A nanobody on a plasmid stabilization protein: what the interface rewards

The target is a plasmid stabilization protein from an unclassified member of the Bacteroidota; the chain used here may be one domain of it. The binder is a nanobody, a single antibody domain that grips mainly with three loops, CDR1, CDR2 and CDR3. Residues are numbered sequentially along each chain.

Target sequence: MELIVNGQFYRDISNYTNHHLLGEINKAMSVVENSQNINQIQYLKKLAQYKIHYRIQVANDYRIGIIIRGNTVWFARFGHRNIFYKKLFP

Starting binder sequence: QVQLVESGGGLVQPRGSLRLSCAASGFTFSDYLMSWYRQAPGKEREMVSTIFVVGGITNYSDSVKGRFTISRDNAKNTVYLHMNSLKPEDTAVYYCNAYDGDVNPWGQGTQVTVSS

Computed backbone of the complex, before any changes:
């Protein structure tokens, strides 16, 4: 699938220096790129009440917010589950 | 055999520039998050910069933002660190690291010395 990285996603990631967390984020993004369709993306869930907004669980407590249109995946937000749904994404 | 080999270190004057290179072999380079770390005498190793596989995403420590640029060339299995506006505080051994979630190889390091 084609990936587009939003500027805010870039800025969200820039706040973290933890080696394991950055590695898990990198792995999740690589899985999306190598996937032929959304069914191949692990830990993916659609957000309730939204048609094209999904999240990927990373390192148990973190979430990547993505928007899927056709074969294109927009990486929109990243954060800890405690603030992700309330403050960051959708 | 997995190998990371750093080069480009040396002695440089303050406000000078250097380019570090890290040549990788023995693994699928395009699958790895690549990083530069540094360690000054008597200090812990610290992250300098990280570059993701996808999307050109880069991350920098606050101490180097705006002065250092990380890049990668997957065709050459090489990661670079362009260092500008160097300060004596940048004096350290610089290490290349690769990480895929499980395997975590390190290079032997290259010395950067910024004369005062």
């Amino acid at each position: 699938m084609e990936l587009i990285v939003n500027g805010q996603f870039y800025r969200d990631i820039s706040n973290y220096t933890n080696h394991h967390l950055l590695g898990e984020i990198n792995k999740a993004m690589s899985v999306v790129e190598n996937s032929q369709n959304i069914n191949q993306i692990q830990y993916l869930k659609k957000l309730a009440q939204y048609k094209i907004h999904y999240r990927i669980q990373v390192a148990n407590d973190y979430r990547i917010g993505i928007i899927i249109r056709g074969n294109t995946v927009w990486f929109a937000r990243f954060g800890h589950r405690n603030i992700f749904y309330k403050k960051l994404f959708p | 055999q997995v190998q990371l080999v750093e080069s480009g270190g040396g002695l440089v004057q303050p406000r000078g520039s250097l380019r570090l290179s890290c040549a990788a072999s023995g693994f699928t380079f395009s699958d790895y998050l690549m990083s530069w770390y540094r360690q000054a005498p008597g200090k812990e190793r610290e992250m300098v910069s990280t570059i993701f596989v996808v999307g050109g995403i880069t991350n920098y420590s606050d101490s180097v933002k705006g002065r250092f640029t990380i890049s990668r060339d997957n065709a050459k299995n090489t990661v670079y660190l362009h260092m500008n506006s160097l300060k004596p505080e940048d004096t350290a051994v610089y290490y290349c690291n690769a990480y895929d979630g499980d395997v975590n190889p390190w290079g032997q390091g290259t010395q950067v010395t910024v004369s005062s």

The binding site is mostly helical. It combines a greasy patch (Phe9, Tyr10, Ile13, Leu22, Ile25 and Met29, with Leu3 and Val5 from strands) with a polar rim that includes His19, His20, Glu24, Asn26, Lys27, Ser30 and Glu33. In the starting model, the binder's CDR2 covers the greasy patch with Phe52, Val54 and Ile57, while Val53 bonds to Asn26 through its backbone. CDR3 reaches the two histidines with Asn97 and Tyr99, and Leu33 of CDR1 packs on Leu22 and Asn26.

The structures here are computer models, and every verdict on binding is inferred from them; nothing was measured in a laboratory. Each step compares a variant with the current lead, the best design so far.

Step 1. Does N104D, in CDR3, give this binder better affinity for the target than the starting design has?
Result: No, the predicted affinity is about equal, and the lead stays as it was. Asn104 only grazes the target's His19, whereas Asp104 hydrogen-bonds to it and packs against it. An acidic side chain can suit a histidine, but here the added contact brings no clear predicted gain.

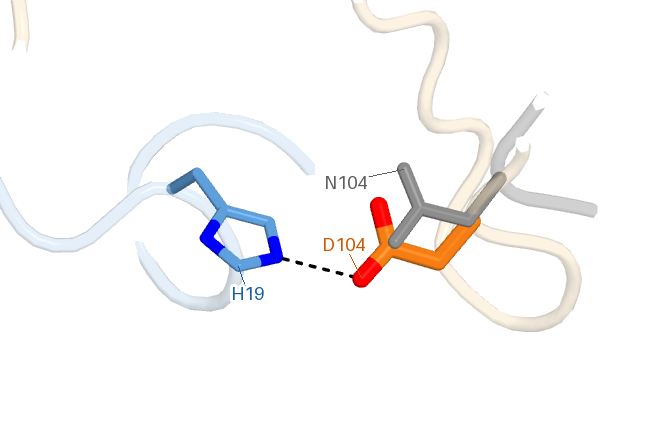
N104D in close-up, with the old side chain gray, the new one orange and the target's His19 blue. Throughout, dashed lines are the polar contacts of just the one model drawn; the text goes by what most predictions agree on, which may be fewer bonds.

Step 2. Claim: the Y99E variant, changed in CDR3, and the current lead bind the target about equally. True or false?
Result: False; the variant is predicted to bind worse, so it is not carried forward. In the lead, Tyr99 packs on the target's His19 and Gly23 and hydrogen-bonds to His20. With Glu99, the model no longer settles on a trustworthy placement. A likely reason is that glutamate lacks the aromatic ring that does the packing.

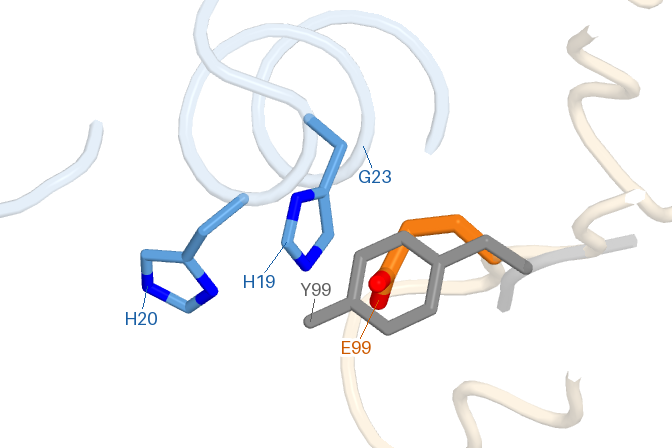
Y99E in close-up, with the target's His19, His20 and Gly23.

Step 3. Does D31P, in CDR1, reduce the binder's affinity for the target?
Result: No, predicted affinity increases, and this variant becomes the current lead. Asp31 hardly meets the target's Asn26, while Pro31 hydrogen-bonds to it through its backbone. Nearby, Leu33 gains packing on Gly23, though Phe52 loses its contact with Met29. The new backbone bond may account for part of the gain.

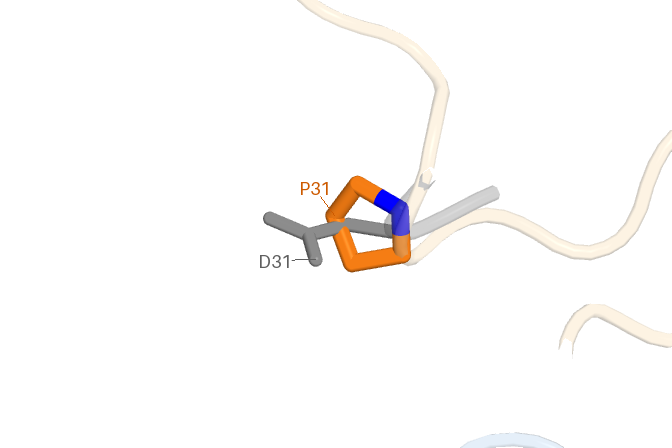
D31P in close-up, where no target residue is close enough to be drawn.

Step 4. In which direction does D100W, in CDR3, shift affinity for the target?
Result: Upward; affinity is predicted to rise, and the mutation joins the lead. Asp100 makes only slight contact with the target's Lys27. Trp100 packs on both Lys27 and Ser30. The plausible reason is size: a broad aromatic side chain can cover surface that a short acidic one leaves open.

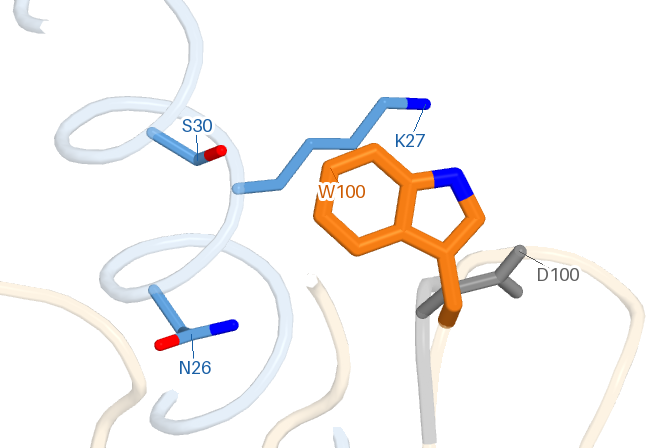
D100W in close-up, with the target's Asn26, Lys27 and Ser30.

Step 5. Does the V54S variant, changed in CDR2, represent an improvement in binding to the target?
Result: No; predicted binding is neither better nor worse, and the lead keeps Val54. Valine packs on the target's Leu3 and Met29; serine gives that up for a hydrogen bond to Glu33. Around it, Phe52 regains Met29 and Asn59 packs on Ser14, but Leu33 loses Gly23. Gains and losses seem to offset each other.

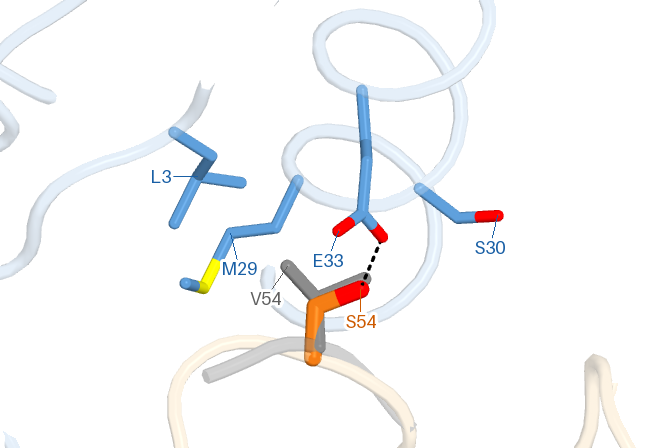
V54S in close-up, with the target's Leu3, Met29, Ser30 and Glu33.

Step 6. Does G55D, in CDR2, give the binder better affinity than the current lead has?
Result: No, the predicted affinity is far poorer, and the mutation is dropped. Gly55 has no steady contact with the target, yet replacing it leaves the model without a dependable binding arrangement. Aspartate brings both bulk and charge where there was no side chain, which may be hard to accommodate here.

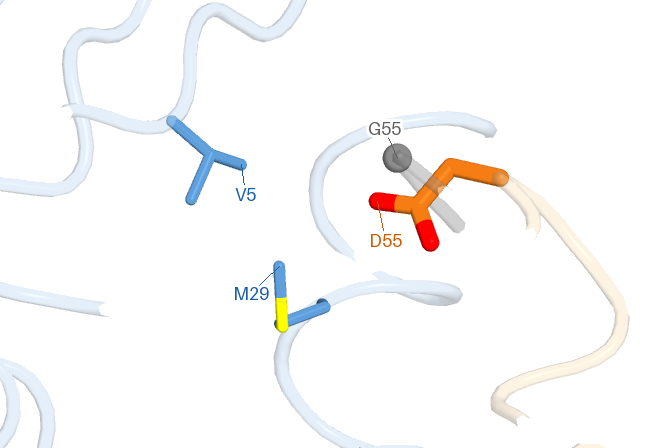
G55D in close-up, with the variant laid onto the earlier design's pose beside the target's Val5 and Met29.

Step 7. Y99E returns, now on a lead that carries Pro31 and Trp100. Claim: the variant and this lead bind about equally. True or false?
Result: False; the variant is predicted to bind far worse, and the lead is unchanged. Tyr99 now packs on the target's His19, His20 and Gly23 and hydrogen-bonds to His20. Glu99 again leaves no reliable placement. The loss of the aromatic ring remains the simplest explanation, and the improved surroundings do not compensate.

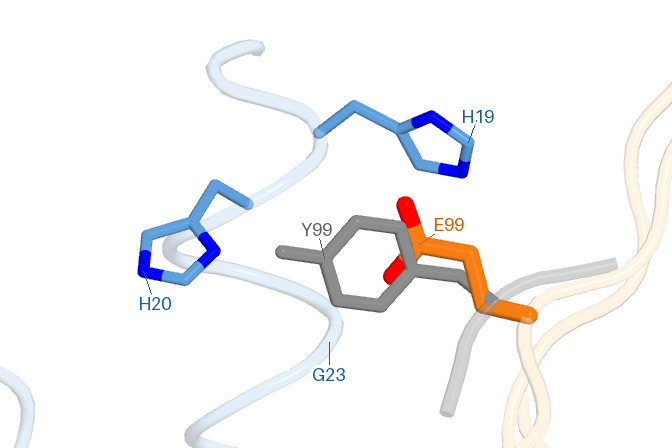
Y99E on the later lead in close-up, with the target's His19, His20 and Gly23.

Step 8. Does Y32Q, in CDR1, reduce the binder's affinity for the target?
Result: Yes, predicted affinity falls sharply, and Tyr32 stays. This is surprising at first, because Tyr32 barely meets the target's Asn26 while Gln32 packs on Asn26 and Lys27. The neighbors pay for it: Pro31 loses its backbone bond to Asn26, Val54 its packing on Leu3, and Trp100 its packing on Lys27. Phe52 gains Met29 and Val54 gains a backbone bond to Asn26, but these do not appear to make up the difference.

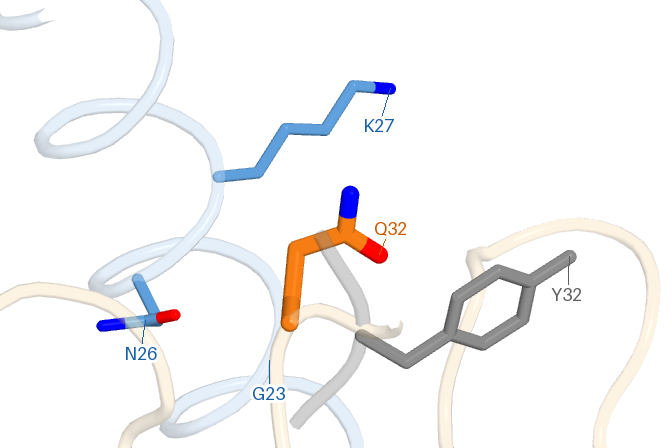
Y32Q in close-up, with the target's Gly23, Asn26 and Lys27.

Step 9. Predict the direction in which V53S, in CDR2, shifts affinity for the target.
Result: Upward; affinity is predicted to rise by a large margin, and Ser53 enters the lead. Val53 already bonds to the target's Asn26 through its backbone. Ser53 keeps that bond and adds one from its side chain, while Phe52 picks up packing on Met29. Serine's hydroxyl can hydrogen-bond and valine's side chain cannot, which probably helps beside a polar asparagine.

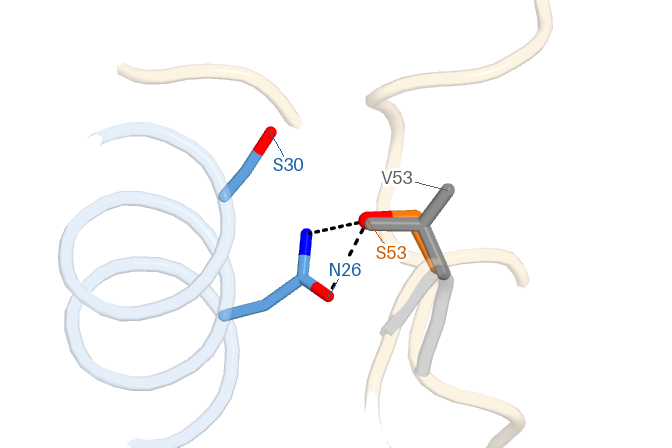
V53S in close-up, with the target's Asn26 and Ser30.

Step 10. Does the double variant S53K plus W100L, changed in CDR2 and CDR3, represent an improvement in binding?
Result: No, it is a large predicted regression, and neither mutation is kept. Lys53 holds the backbone bond to the target's Asn26 and forms a salt bridge with Glu33, but the side-chain bond to Asn26 is gone. Leu100 loses the steady packing that Trp100 had on Lys27 and Ser30. Asn104 gains packing on His19. Because the mutations came together, the blame cannot be divided between them.

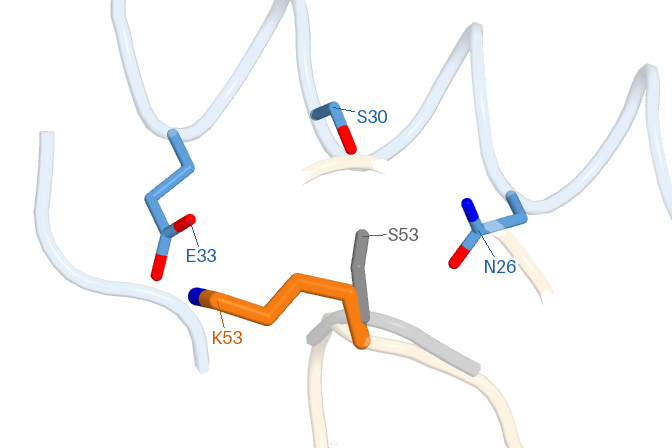
S53K in close-up, with the target's Asn26, Ser30 and Glu33.

Step 11. Does N97Y, in CDR3, give the binder better affinity than the current lead has?
Result: No, the predicted affinity is about equal, and Asn97 remains. Both side chains hydrogen-bond to the target's His19, and the larger tyrosine also packs on it. Trp100 gains a backbone bond to Lys27, but Tyr99 loses its packing on His19. The new tyrosine may simply take over a contact that Tyr99 was already making.

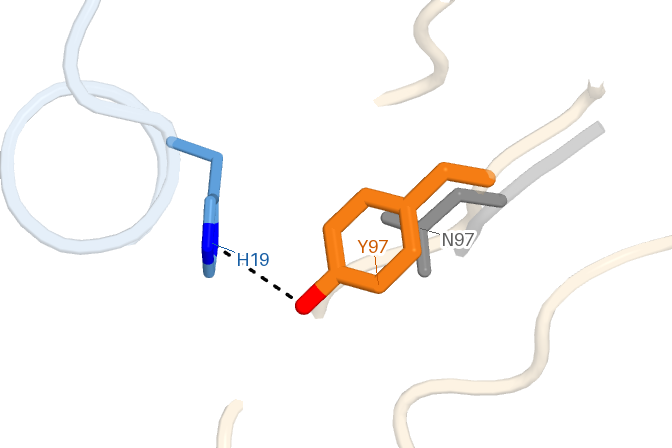
N97Y in close-up, with the target's His19.

Step 12. Claim: the double variant Y32M plus I57L, changed in CDR1 and CDR2, and the current lead bind the target about equally. True or false?
Result: True, about equally by prediction, so the lead stands. Met32, like Tyr32, only grazes the target's Asn26. Leu57 keeps Ile57's packing on Phe9, Tyr10, Ile13 and Met29 and adds Val5, while Tyr99 loses a hydrogen bond to Glu24. Swapping one greasy side chain for another at 57 would be expected to change little, though the pair was not separated.

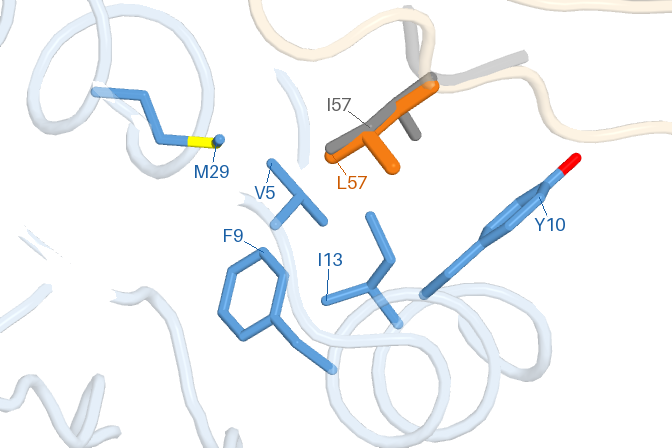
I57L in close-up, with the target's Val5, Phe9, Tyr10, Ile13 and Met29.

Step 13. Does the pair P31K plus N104D, in CDR1 and CDR3, reduce the binder's affinity for the target?
Result: No, predicted affinity increases, and both mutations join the lead. Lys31 keeps the backbone bond to the target's Asn26, and Asp104 hydrogen-bonds to His19 and His20. Leu33 gains packing on His19 and Tyr37 a bond to it, while Asn97 and Tyr99 lose their bonds to His19 and His20 respectively. N104D alone made no clear difference on the starting design, but the background has changed, so the credit stays shared.

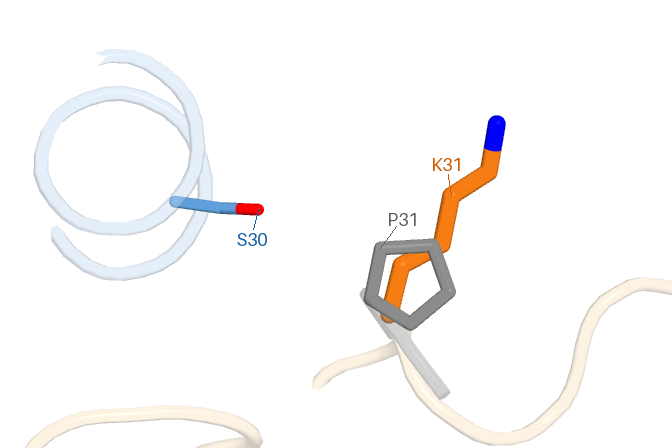
P31K in close-up, with the target's Ser30.

Step 14. In which direction does V54S plus W100D, in CDR2 and CDR3, shift affinity for the target?
Result: Downward; affinity is predicted to drop by a large margin, and the lead is kept. Val54 packs on the target's Leu3, Met29 and Ser30, whereas Ser54 only skims that area. Trp100 packs on Lys27 and Ser30, but Asp100 merely touches Lys27. Tyr99 also loses its bond to Glu24. Lost packing at both sites is a likely cause, with the shares unknown.

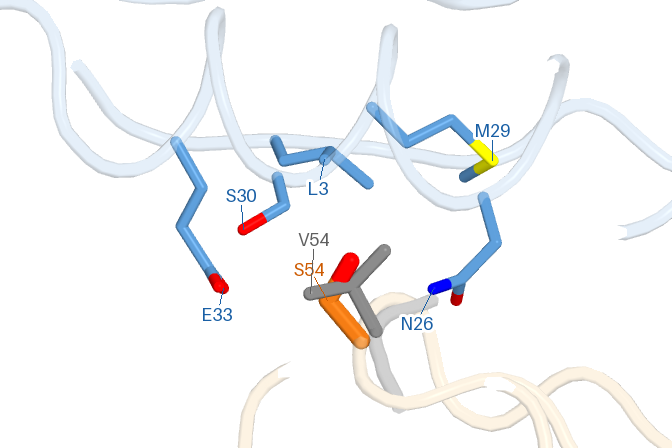
V54S in close-up, with the target's Leu3, Asn26, Met29, Ser30 and Glu33.

Step 15. Does the Y99N variant, changed in CDR3, represent an improvement in binding to the target?
Result: No, it is a predicted regression, and Tyr99 stays. Asn99 packs on the target's His19 and hydrogen-bonds to its side chain and backbone, but Tyr99's packing on His20 and Gly23 and its bond to Glu24 disappear. Leu33 also loses His19 and Gly23. Asparagine is probably too small, and lacks the ring, to span the same surface.

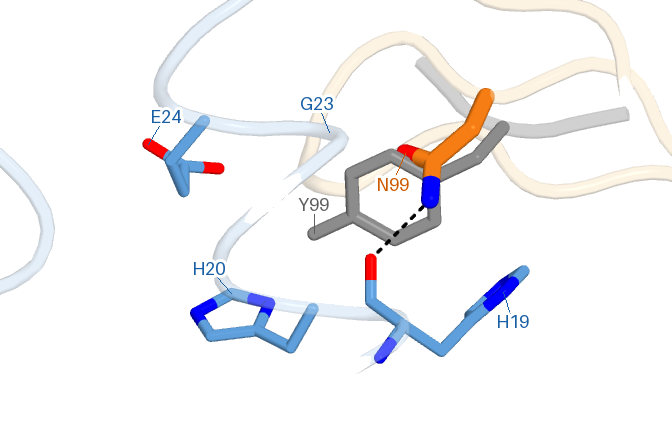
Y99N in close-up, with the target's His19, His20, Gly23 and Glu24.

Step 16. Does G101T, in CDR3, give the binder better affinity than the current lead has?
Result: No, the predicted affinity is about equal, and Gly101 is retained. Glycine only brushes the target's Glu24 and Lys27, while Thr101 hydrogen-bonds to Lys27. The contacts do not show why this extra bond fails to help.

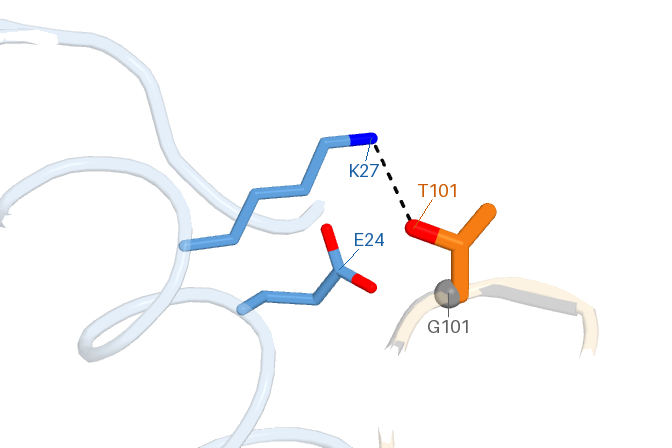
G101T in close-up, with the target's Glu24 and Lys27.

The best design is therefore the lead from step 13. It differs from the start by D31K, V53S, D100W and N104D, and is predicted to bind far better than the starting design.

Final binder sequence: QVQLVESGGGLVQPRGSLRLSCAASGFTFSKYLMSWYRQAPGKEREMVSTIFSVGGITNYSDSVKGRFTISRDNAKNTVYLHMNSLKPEDTAVYYCNAYWGDVDPWGQGTQVTVSS

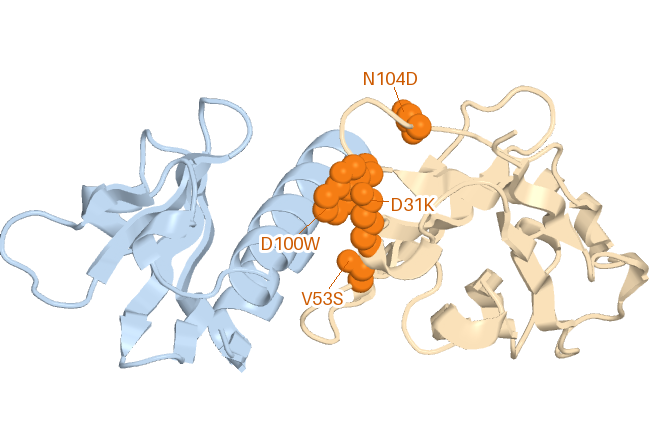
The whole final complex, with the target pale blue, the binder pale orange and the side chains that differ from the start shown as orange spheres.

What does this target want from a binder? The predictions favor a greasy CDR2 core, with Phe52 and Ile57 set against the helical patch; leucine at 57 looks tolerable, though it was tried only alongside Y32M. Position 54 accepts serine in one background, but valine is the safer choice. At 53, a small side chain that can hydrogen-bond to the target's Asn26 is favored; lysine there remains doubtful, since it was tested only with W100L.

In CDR3, position 99 favors tyrosine, whose ring covers the histidine and Gly23 region; glutamate and asparagine both fare worse. Position 100 favors tryptophan over Lys27 and Ser30, with the evidence against leucine and a return to aspartate coming only from double mutations. Aspartate at 104 suits the histidines, but its own benefit is unproven. In CDR1, proline and lysine at 31 both allow the backbone bond to Asn26, and Tyr32 is best not replaced by glutamine.

The predictions also advise against aspartate at Gly55, even though that glycine has no steady contact with the target. More broadly, a new contact is not a gain in itself: it has to be weighed against what the neighboring residues lose.